The target is a Spo0A C-terminal domain-containing protein from Flavonifractor, shown as what may be a single domain: MEIAARLRQLGFPSNYVGFPYLACAISLVQTEPEYLYQVFKCLYPAVATAFQTSAACVERDIRTLLCAYWRSGGQPLLQAISPRPLTARPTVSELIALLSGYFQDVGDL

The starting binder is an antibody Fv with heavy and light variable domains: VH: EVQLVESGGGLVQPGGSLRLSCAASGFTIRYHAVHWVRQAPGKGLEWVGWILASISMTDYADSVKGRFTISADTSKNTAYLQMNSLRAEDTAVYYCARGMSVLHYWGQGTLVTVSS VL: DIQMTQSPSSLSASVGDRVTITCRASQDILDSLAWYQQKPGKAPKLLIYSADTLESGVPSRFSGSGSGTDFTLTISSLQPEDFATYYCQQYLFFPLTFGQGTKVEIK

In silico complex, binder last:
Amino acid sequence: MEIAARLRQLGFPSNYVGFPYLACAISLVQTEPEYLYQVFKCLYPAVATAFQTSAACVERDIRTLLCAYWRSGGQPLLQAISPRPLTARPTVSELIALLSGYFQDVGDL
Amino acid sequence: EVQLVESGGGLVQPGGSLRLSCAASGFTIRYHAVHWVRQAPGKGLEWVGWILASISMTDYADSVKGRFTISADTSKNTAYLQMNSLRAEDTAVYYCARGMSVLHYWGQGTLVTVSS
Amino acid sequence: DIQMTQSPSSLSASVGDRVTITCRASQDILDSLAWYQQKPGKAPKLLIYSADTLESGVPSRFSGSGSGTDFTLTISSLQPEDFATYYCQQYLFFPLTFGQGTKVEIK
Repeated sequence: MEIAARLRQLGFPSNYVGFPYLACAISLVQTEPEYLYQVFKCLYPAVATAFQTSAACVERDIRTLLCAYWRSGGQPLLQAISPRPLTARPTVSELIALLSGYFQDVGDL
Repeated sequence: EVQLVESGGGLVQPGGSLRLSCAASGFTIRYHAVHWVRQAPGKGLEWVGWILASISMTDYADSVKGRFTISADTSKNTAYLQMNSLRAEDTAVYYCARGMSVLHYWGQGTLVTVSS
Repeated sequence: DIQMTQSPSSLSASVGDRVTITCRASQDILDSLAWYQQKPGKAPKLLIYSADTLESGVPSRFSGSGSGTDFTLTISSLQPEDFATYYCQQYLFFPLTFGQGTKVEIK
């Protein structure tokens, strides 16, 4: 199942431009997990290149998507796939790490 | 130098089909988002859809969803717009453009006329 | 879908005039707004992105302002090459949407 389809199944709104940014970021982390160590230096610039934008815009637009998701009642779904309690809305990098780990696990099934 | 060149436009009857090409040079289309934007004669710009081949993502405007398909052939460095069930309101110049938040690189456009 | 409404639809101006074009979004788009210039028979050219950031190579007489729902493009001293149609475009949400355009004509 494609990363975008899995994001839709979790209830992420696909009408945000942060949606493809998030999908792209997850794809990169799945092939190169070391991106998670240097998100602003490596991961976001790589996504930004694909979309002709800036690393700052990538992070902000994914955060805007995440804020909408959290506000609209997505947190129970995200908690259900999280190995740890979500006491607050995760950061963008924490979200990418969580989703890339989860999608890797279900992809193995 | 980044360049996008559209081709394949022409005259087609309502209900017909046409495939447009967007040949890219100066970058690898696999790793960059490419959009189709159209402009009816004397009218404004309308986003049609986009593709990012590296993650197999496409999306479309509601006005074309189900009738148009965007694809890419990365070995030819070319994106395609397959237009089916064409209607008179699809008459426009069709541009391909690179980017999402900033559409800096545009092709010259190709005209599609849908009429009897 | 986010509607983008430009004002005015057209205007007539002389070389040297200060020109102001407005763009209103139907809902909050933060600063995710671009301005394009289009001349007849040509593809659009990016002028401004992020509401107020001038694209490389664009003359400094162009400036943008605004956030949220209300945005403005200003040309401080109109030049002969600035007679064109101008479009705003939001890029926070799909579908990407453009304003209907503002035609700037010679008076």

The site combines helices and loops. Heavy W50, L52, I55, M57 and M100 cover a nonpolar patch that includes target F19, P20, C24 and F51, while heavy CDR-H1 and CDR-H3 hydrogen-bond along target T49 to T53. Light CDR-L3 lies against target N15, Y16 and V17, and light D31 forms a salt bridge with target R60.

Residues are numbered sequentially along each chain, not by an antibody convention. All structures and changes in binding are computed, and none has been checked by experiment. Each variant is compared with the template, the best design up to that point.

## Heavy position 32

Heavy H32->E is predicted to be severely damaging. In CDR-H1, the histidine rests against target T49 and hydrogen-bonds to its backbone. Glutamate gives up both contacts for a hydrogen bond to target Q52, and heavy Y105 loses its contact with that glutamine. A flexible carboxylate is probably a poor substitute for a ring that can both pack and donate a hydrogen bond.

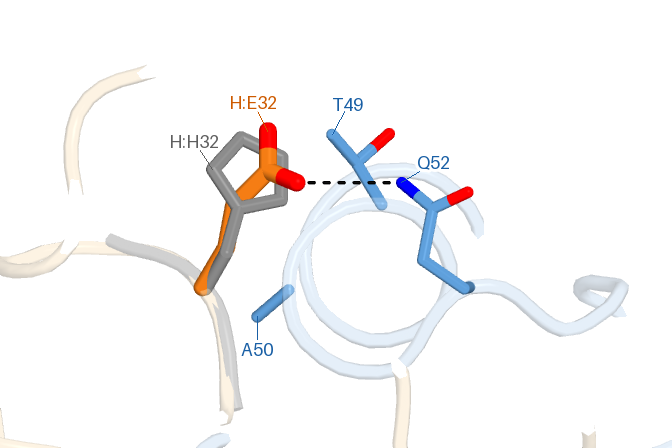
Heavy H32->E near target T49, A50 and Q52, with the old side chain gray, the new one orange and the target blue. Throughout, dashed lines are the polar contacts of just the one model drawn; the discussion ignores those that don't recur across predictions.

## Heavy 55 and 99, light 94 and 96

Heavy I55->L + heavy G99->T + light F94->L + light L96->F is expected to give a much weaker binder. Heavy T99 adds hydrogen bonds to the backbone of target F51 and Q52, and light F96 leans on target V17. However, heavy L55 loses target A23, and light L94 keeps target N15 while releasing Y16, V17 and P20. The lost packing may outweigh the gains, though no single mutation can be blamed.

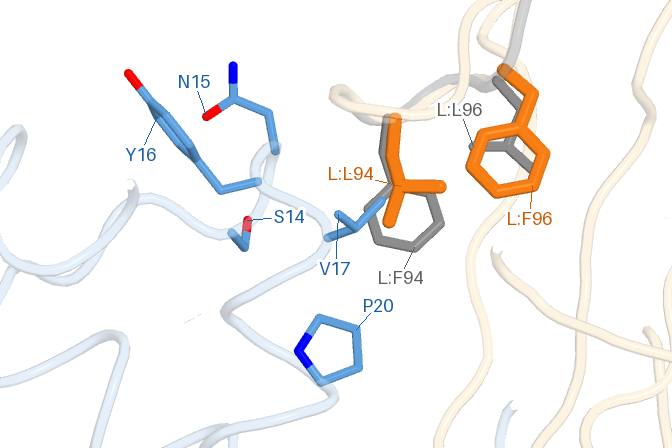
Light F94->L and L96->F beside target N15, Y16, V17 and P20.

## Heavy 55, 56 and 102, light 94

Heavy I55->W + heavy S56->R + heavy V102->E + light F94->N is predicted to diminish binding sharply. The complex cannot be modelled reliably, so the new contacts are unknown. The variant puts a bulky ring where heavy I55 meets target A23 and C24, adds charges at the rim, and replaces the nonpolar side chain over target V17 and P20 with an amide. Any of these could contribute.

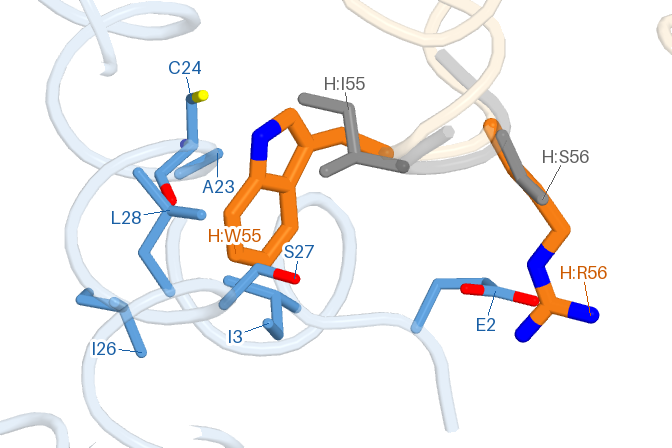
Heavy I55->W and S56->R laid onto the template's pose near target E2, A23, C24 and S27.

## Light position 91

Light Y91->N is predicted to be advantageous and enters the template. Both tyrosine and asparagine only graze target V17 from CDR-L3, and the one change elsewhere is that heavy Y105 leaves target Q52. These contacts do not explain the gain. The smaller residue may help the neighbouring loops settle.

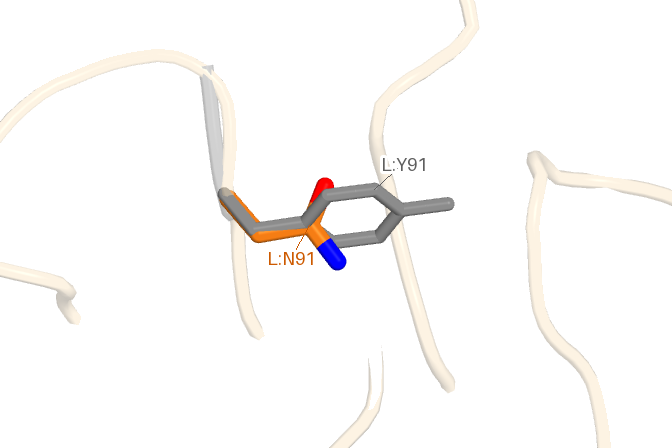
Light Y91->N, with no target residue close enough to be drawn.

## Heavy position 33

Heavy A33->N is expected to make a far weaker binder. The alanine in CDR-H1 shares a backbone hydrogen bond with target A50 and sets its methyl against target F51. No dependable placement emerges for the variant. Plausibly, a polar amide sheds water beside that phenyl ring without finding a replacement partner.

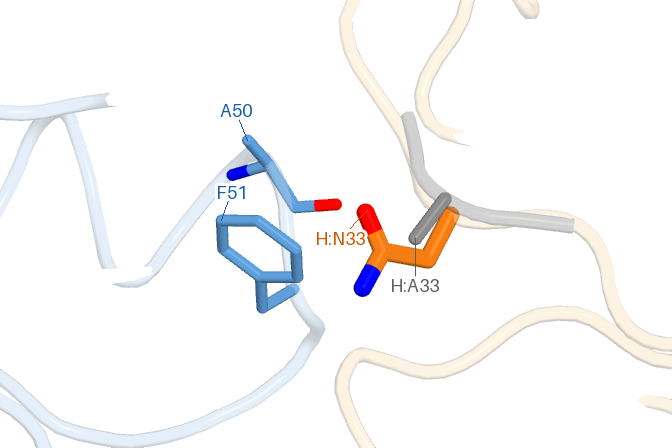
Heavy A33->N laid onto the template's pose beside target A50 and F51.

## Heavy position 103

Heavy L103->D is predicted to boost binding and is carried forward. The leucine has no lasting contact with the target, and aspartate merely brushes target Q52, but the rest of CDR-H3 changes its grip. Heavy V102 gains a backbone hydrogen bond with target Q52 and contact with T53, while heavy R98 packs against Q52. Heavy M100 loses target V17, Y21 and its backbone bond to F51. The benefit therefore seems indirect, arising from a rearranged loop.

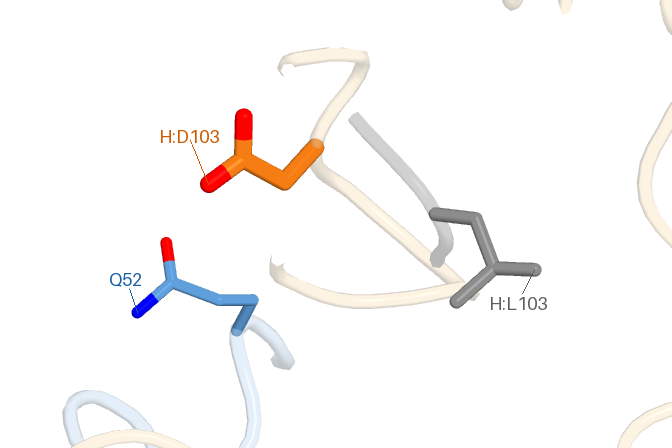
Heavy L103->D near target Q52, with the old binder laid onto the new pose.

## Heavy position 102

Heavy V102->K is predicted to be tolerated, with no clear gain, and the template keeps valine. Lysine preserves the backbone hydrogen bond with target Q52 and the contact with T53, although it no longer packs against Q52. Such different side chains probably fare alike because the main chain supplies the hydrogen bond.

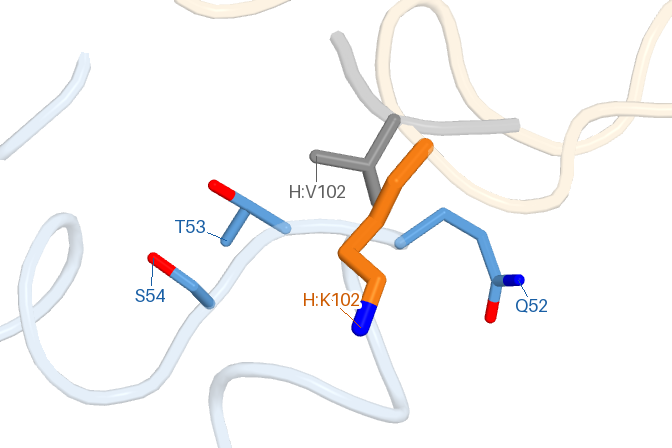
Heavy V102->K alongside target Q52, T53 and S54.

## Heavy 52 and 55, light 93 and 94

Heavy L52->I + heavy I55->N + light F93->S + light F94->L is predicted to be highly damaging. In the template, the heavy residues cover target F51 and C24, and the light residues cover target N15 to V17 and P20. The variant's binding mode is uncertain. Introducing polar side chains against both target C24 and Y16 may remove too much nonpolar contact, but the individual effects cannot be separated.

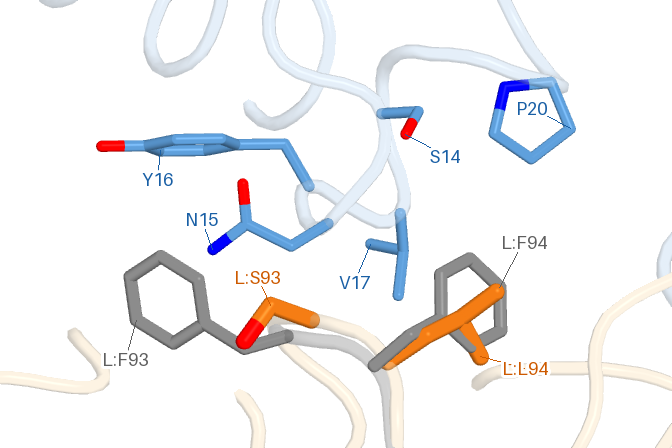
Light F93->S and F94->L laid onto the template's pose near target N15, Y16, V17 and P20.

## Heavy 56, 99 and 102, light 94

Heavy S56->F + heavy G99->S + heavy V102->T + light F94->P is predicted to diminish binding greatly. Again, no trustworthy arrangement is found. Proline is one suspect, since it lacks a backbone NH and constrains the loop where light F94 makes a main-chain bond with target N15. Replacing heavy G99 could also restrict CDR-H3 beside target F51 and Q52.

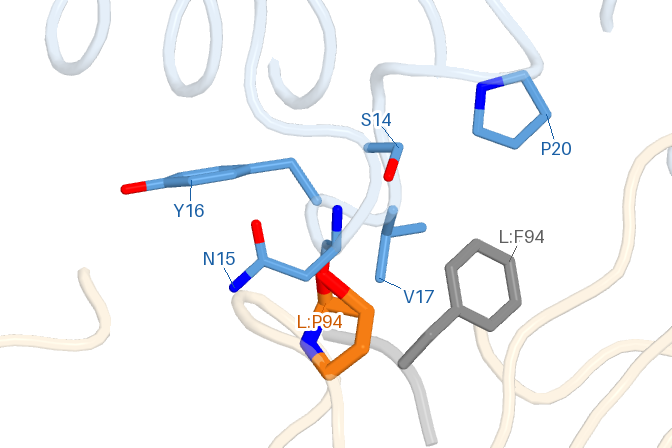
Light F94->P beside target N15, Y16, V17 and P20.

## Heavy 102 and 104, light 32 and 50

Heavy V102->K + heavy H104->S + light S32->A + light S50->T is expected to yield a stronger binder, and all four mutations join the template. Heavy K102 retains its hold on target Q52 and T53, while heavy 104 remains without a persistent target contact. Light 32 shifts its glancing contact from target D61 to R60, and light 50 stays at the fringe of target C57. Light L30 now lies against target R60, which may help. Since the lysine alone was neutral, the gain presumably needs at least one of its companions.

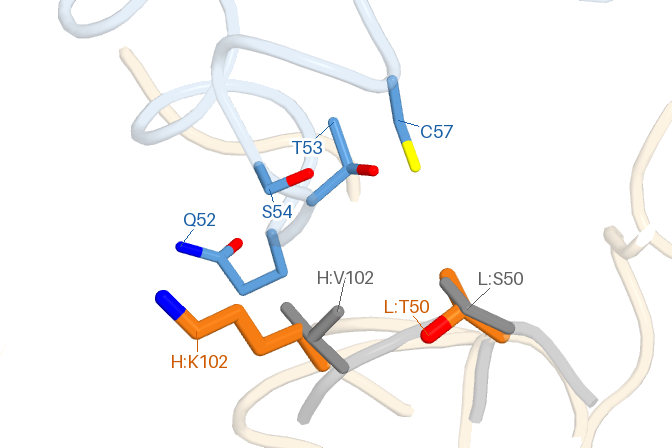
Heavy V102->K and light S50->T near target Q52, T53, S54 and C57.

## Tyrosine at heavy 33

Heavy A33->Y is predicted to be damaging. Tyrosine keeps the backbone bond to target A50 and the packing against F51, and even adds a hydrogen bond to the F51 backbone. Heavy W50, however, loses its contact with target F51. The larger ring appears to win its own interaction at a neighbour's expense.

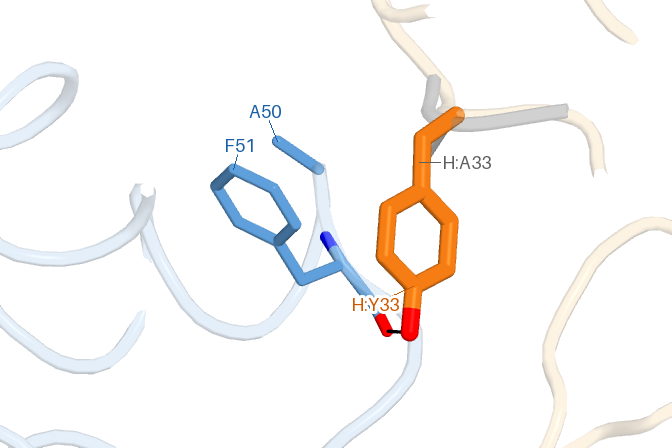
Heavy A33->Y beside target A50 and F51.

## Valine at heavy 33

Heavy A33->V is predicted to leave binding about the same, so alanine stays. Valine reproduces the backbone bond with target A50 and the contact with F51 without displacing heavy W50. Together with the asparagine and tyrosine variants, this suggests that the position suits a compact nonpolar side chain.

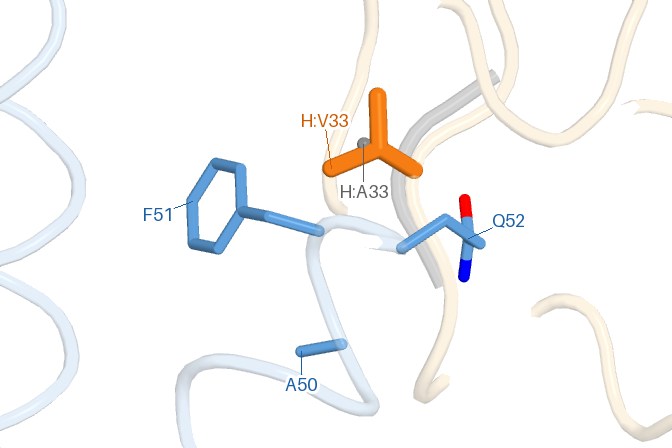
Heavy A33->V next to target A50, F51 and Q52.

## Heavy 55 and 102, light 30 and 93

Heavy I55->V + heavy K102->R + light L30->I + light F93->K is expected to be a weaker binder. The shorter heavy V55 hardly reaches target C24, and heavy S101 trades its hydrogen bond to the target Q52 backbone for contact with T53. Meanwhile, heavy R102 adds packing against target Q52, light I30 still meets target R60, and light K93 adds a hydrogen bond to target Y16. The additions apparently fail to offset the losses, with no mutation singled out.

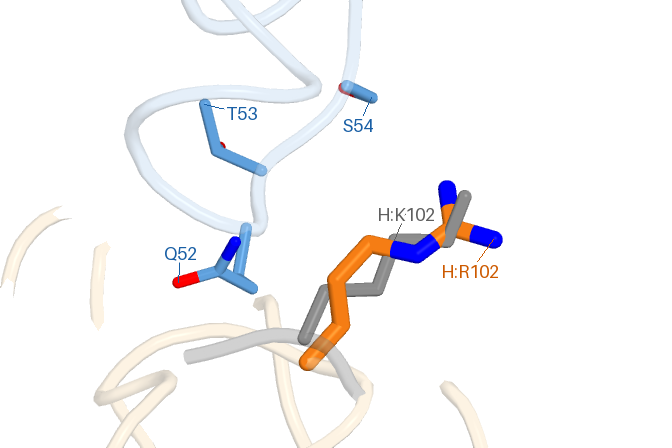
Heavy K102->R alongside target Q52, T53 and S54.

## Heavy position 52

Heavy L52->D is predicted to diminish binding. Aspartate in CDR-H2 still touches target F51, as leucine does, and heavy I55 gains contact with target P20. The likely cost is chemical, because a carboxylate held against a nonpolar ring loses hydration and receives little in return.

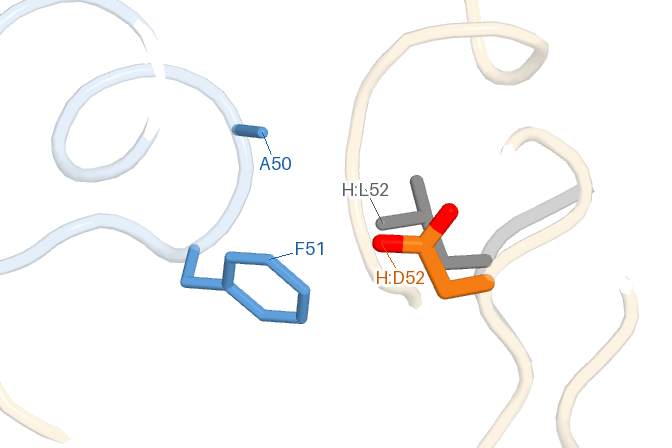
Heavy L52->D beside target A50 and F51.

## Heavy 98 and 103, light 93 and 94

Heavy R98->H + heavy D103->E + light F93->I + light F94->T is predicted to be strongly damaging. Heavy H98 gains a hydrogen bond to target Q52, while heavy E103 stays peripheral. Light I93 touches target N15 as well as Y16. Light T94 adds a hydrogen bond to the target N15 backbone but abandons the packing across N15, Y16, V17 and P20, and heavy M57 loses target A4. Uncovering that surface is a plausible cause, though untested in isolation.

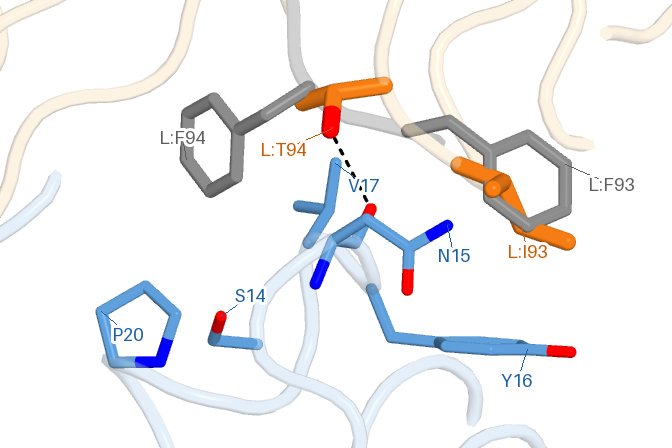
Light F93->I and F94->T near target N15, Y16, V17 and P20.

## Light position 94

Light F94->L is predicted to be tolerated without improving on the template, which keeps phenylalanine. Leucine maintains the backbone bond with target N15 and the packing across N15, Y16, V17 and P20, while heavy R98 gains a hydrogen bond to target Q52. An aromatic ring thus seems unnecessary. The earlier variants containing this leucine probably suffered from their other mutations or from the combination.

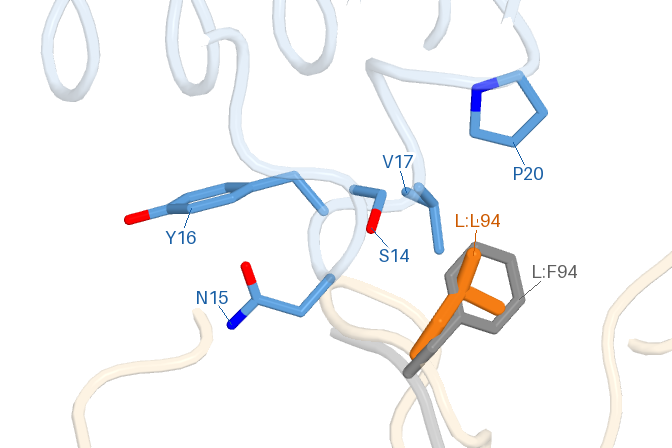
Light F94->L against target N15, Y16, V17 and P20.

## The resulting design

The best design carries heavy V102->K + L103->D + H104->S and light S32->A + S50->T + Y91->N. It is predicted to bind far better than the start, with a confidently modelled interface.

Its sequence is: VH: EVQLVESGGGLVQPGGSLRLSCAASGFTIRYHAVHWVRQAPGKGLEWVGWILASISMTDYADSVKGRFTISADTSKNTAYLQMNSLRAEDTAVYYCARGMSKDSYWGQGTLVTVSS VL: DIQMTQSPSSLSASVGDRVTITCRASQDILDALAWYQQKPGKAPKLLIYTADTLESGVPSRFSGSGSGTDFTLTISSLQPEDFATYYCQQNLFFPLTFGQGTKVEIK

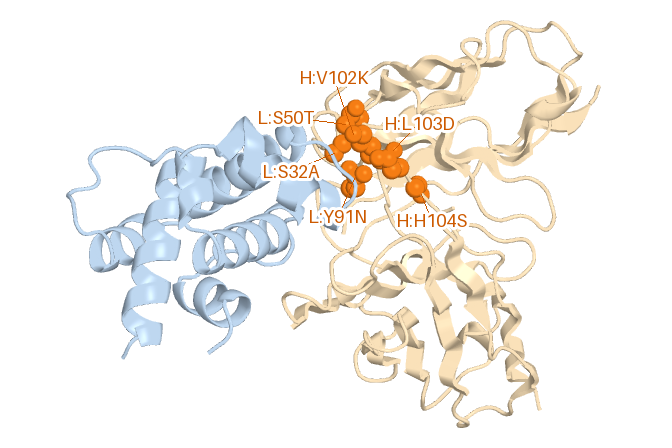
The whole final complex, with the target pale blue, the binder pale orange and the side chains that differ from the start as orange spheres.

The predictions favor nonpolar cover for target F51 and P20. That means alanine or valine at heavy 33 and leucine at heavy 52, supported by heavy W50, I55 and M57, although the last three were never varied alone. Histidine suits heavy 32 beside target T49. Light 94 accepts phenylalanine or leucine over the target N15 to P20 surface, next to light F93 on target Y16, while light L30 and the acidic D31 meet target R60.

Backbone hydrogen bonds align the interface, joining heavy 33 and 102 to target A50 and Q52, and light 92 and 94 to target V17 and N15. Heavy 102 accepts valine or lysine. The isolated predicted gains come from the margins, with asparagine at light 91 and aspartate at heavy 103.

The predictions argue against glutamate at heavy 32, asparagine or tyrosine at heavy 33, and aspartate at heavy 52. Less certainly, they discourage polar residues or proline at light 94. Against this target, an added hydrogen bond does not appear to repay the loss of established packing.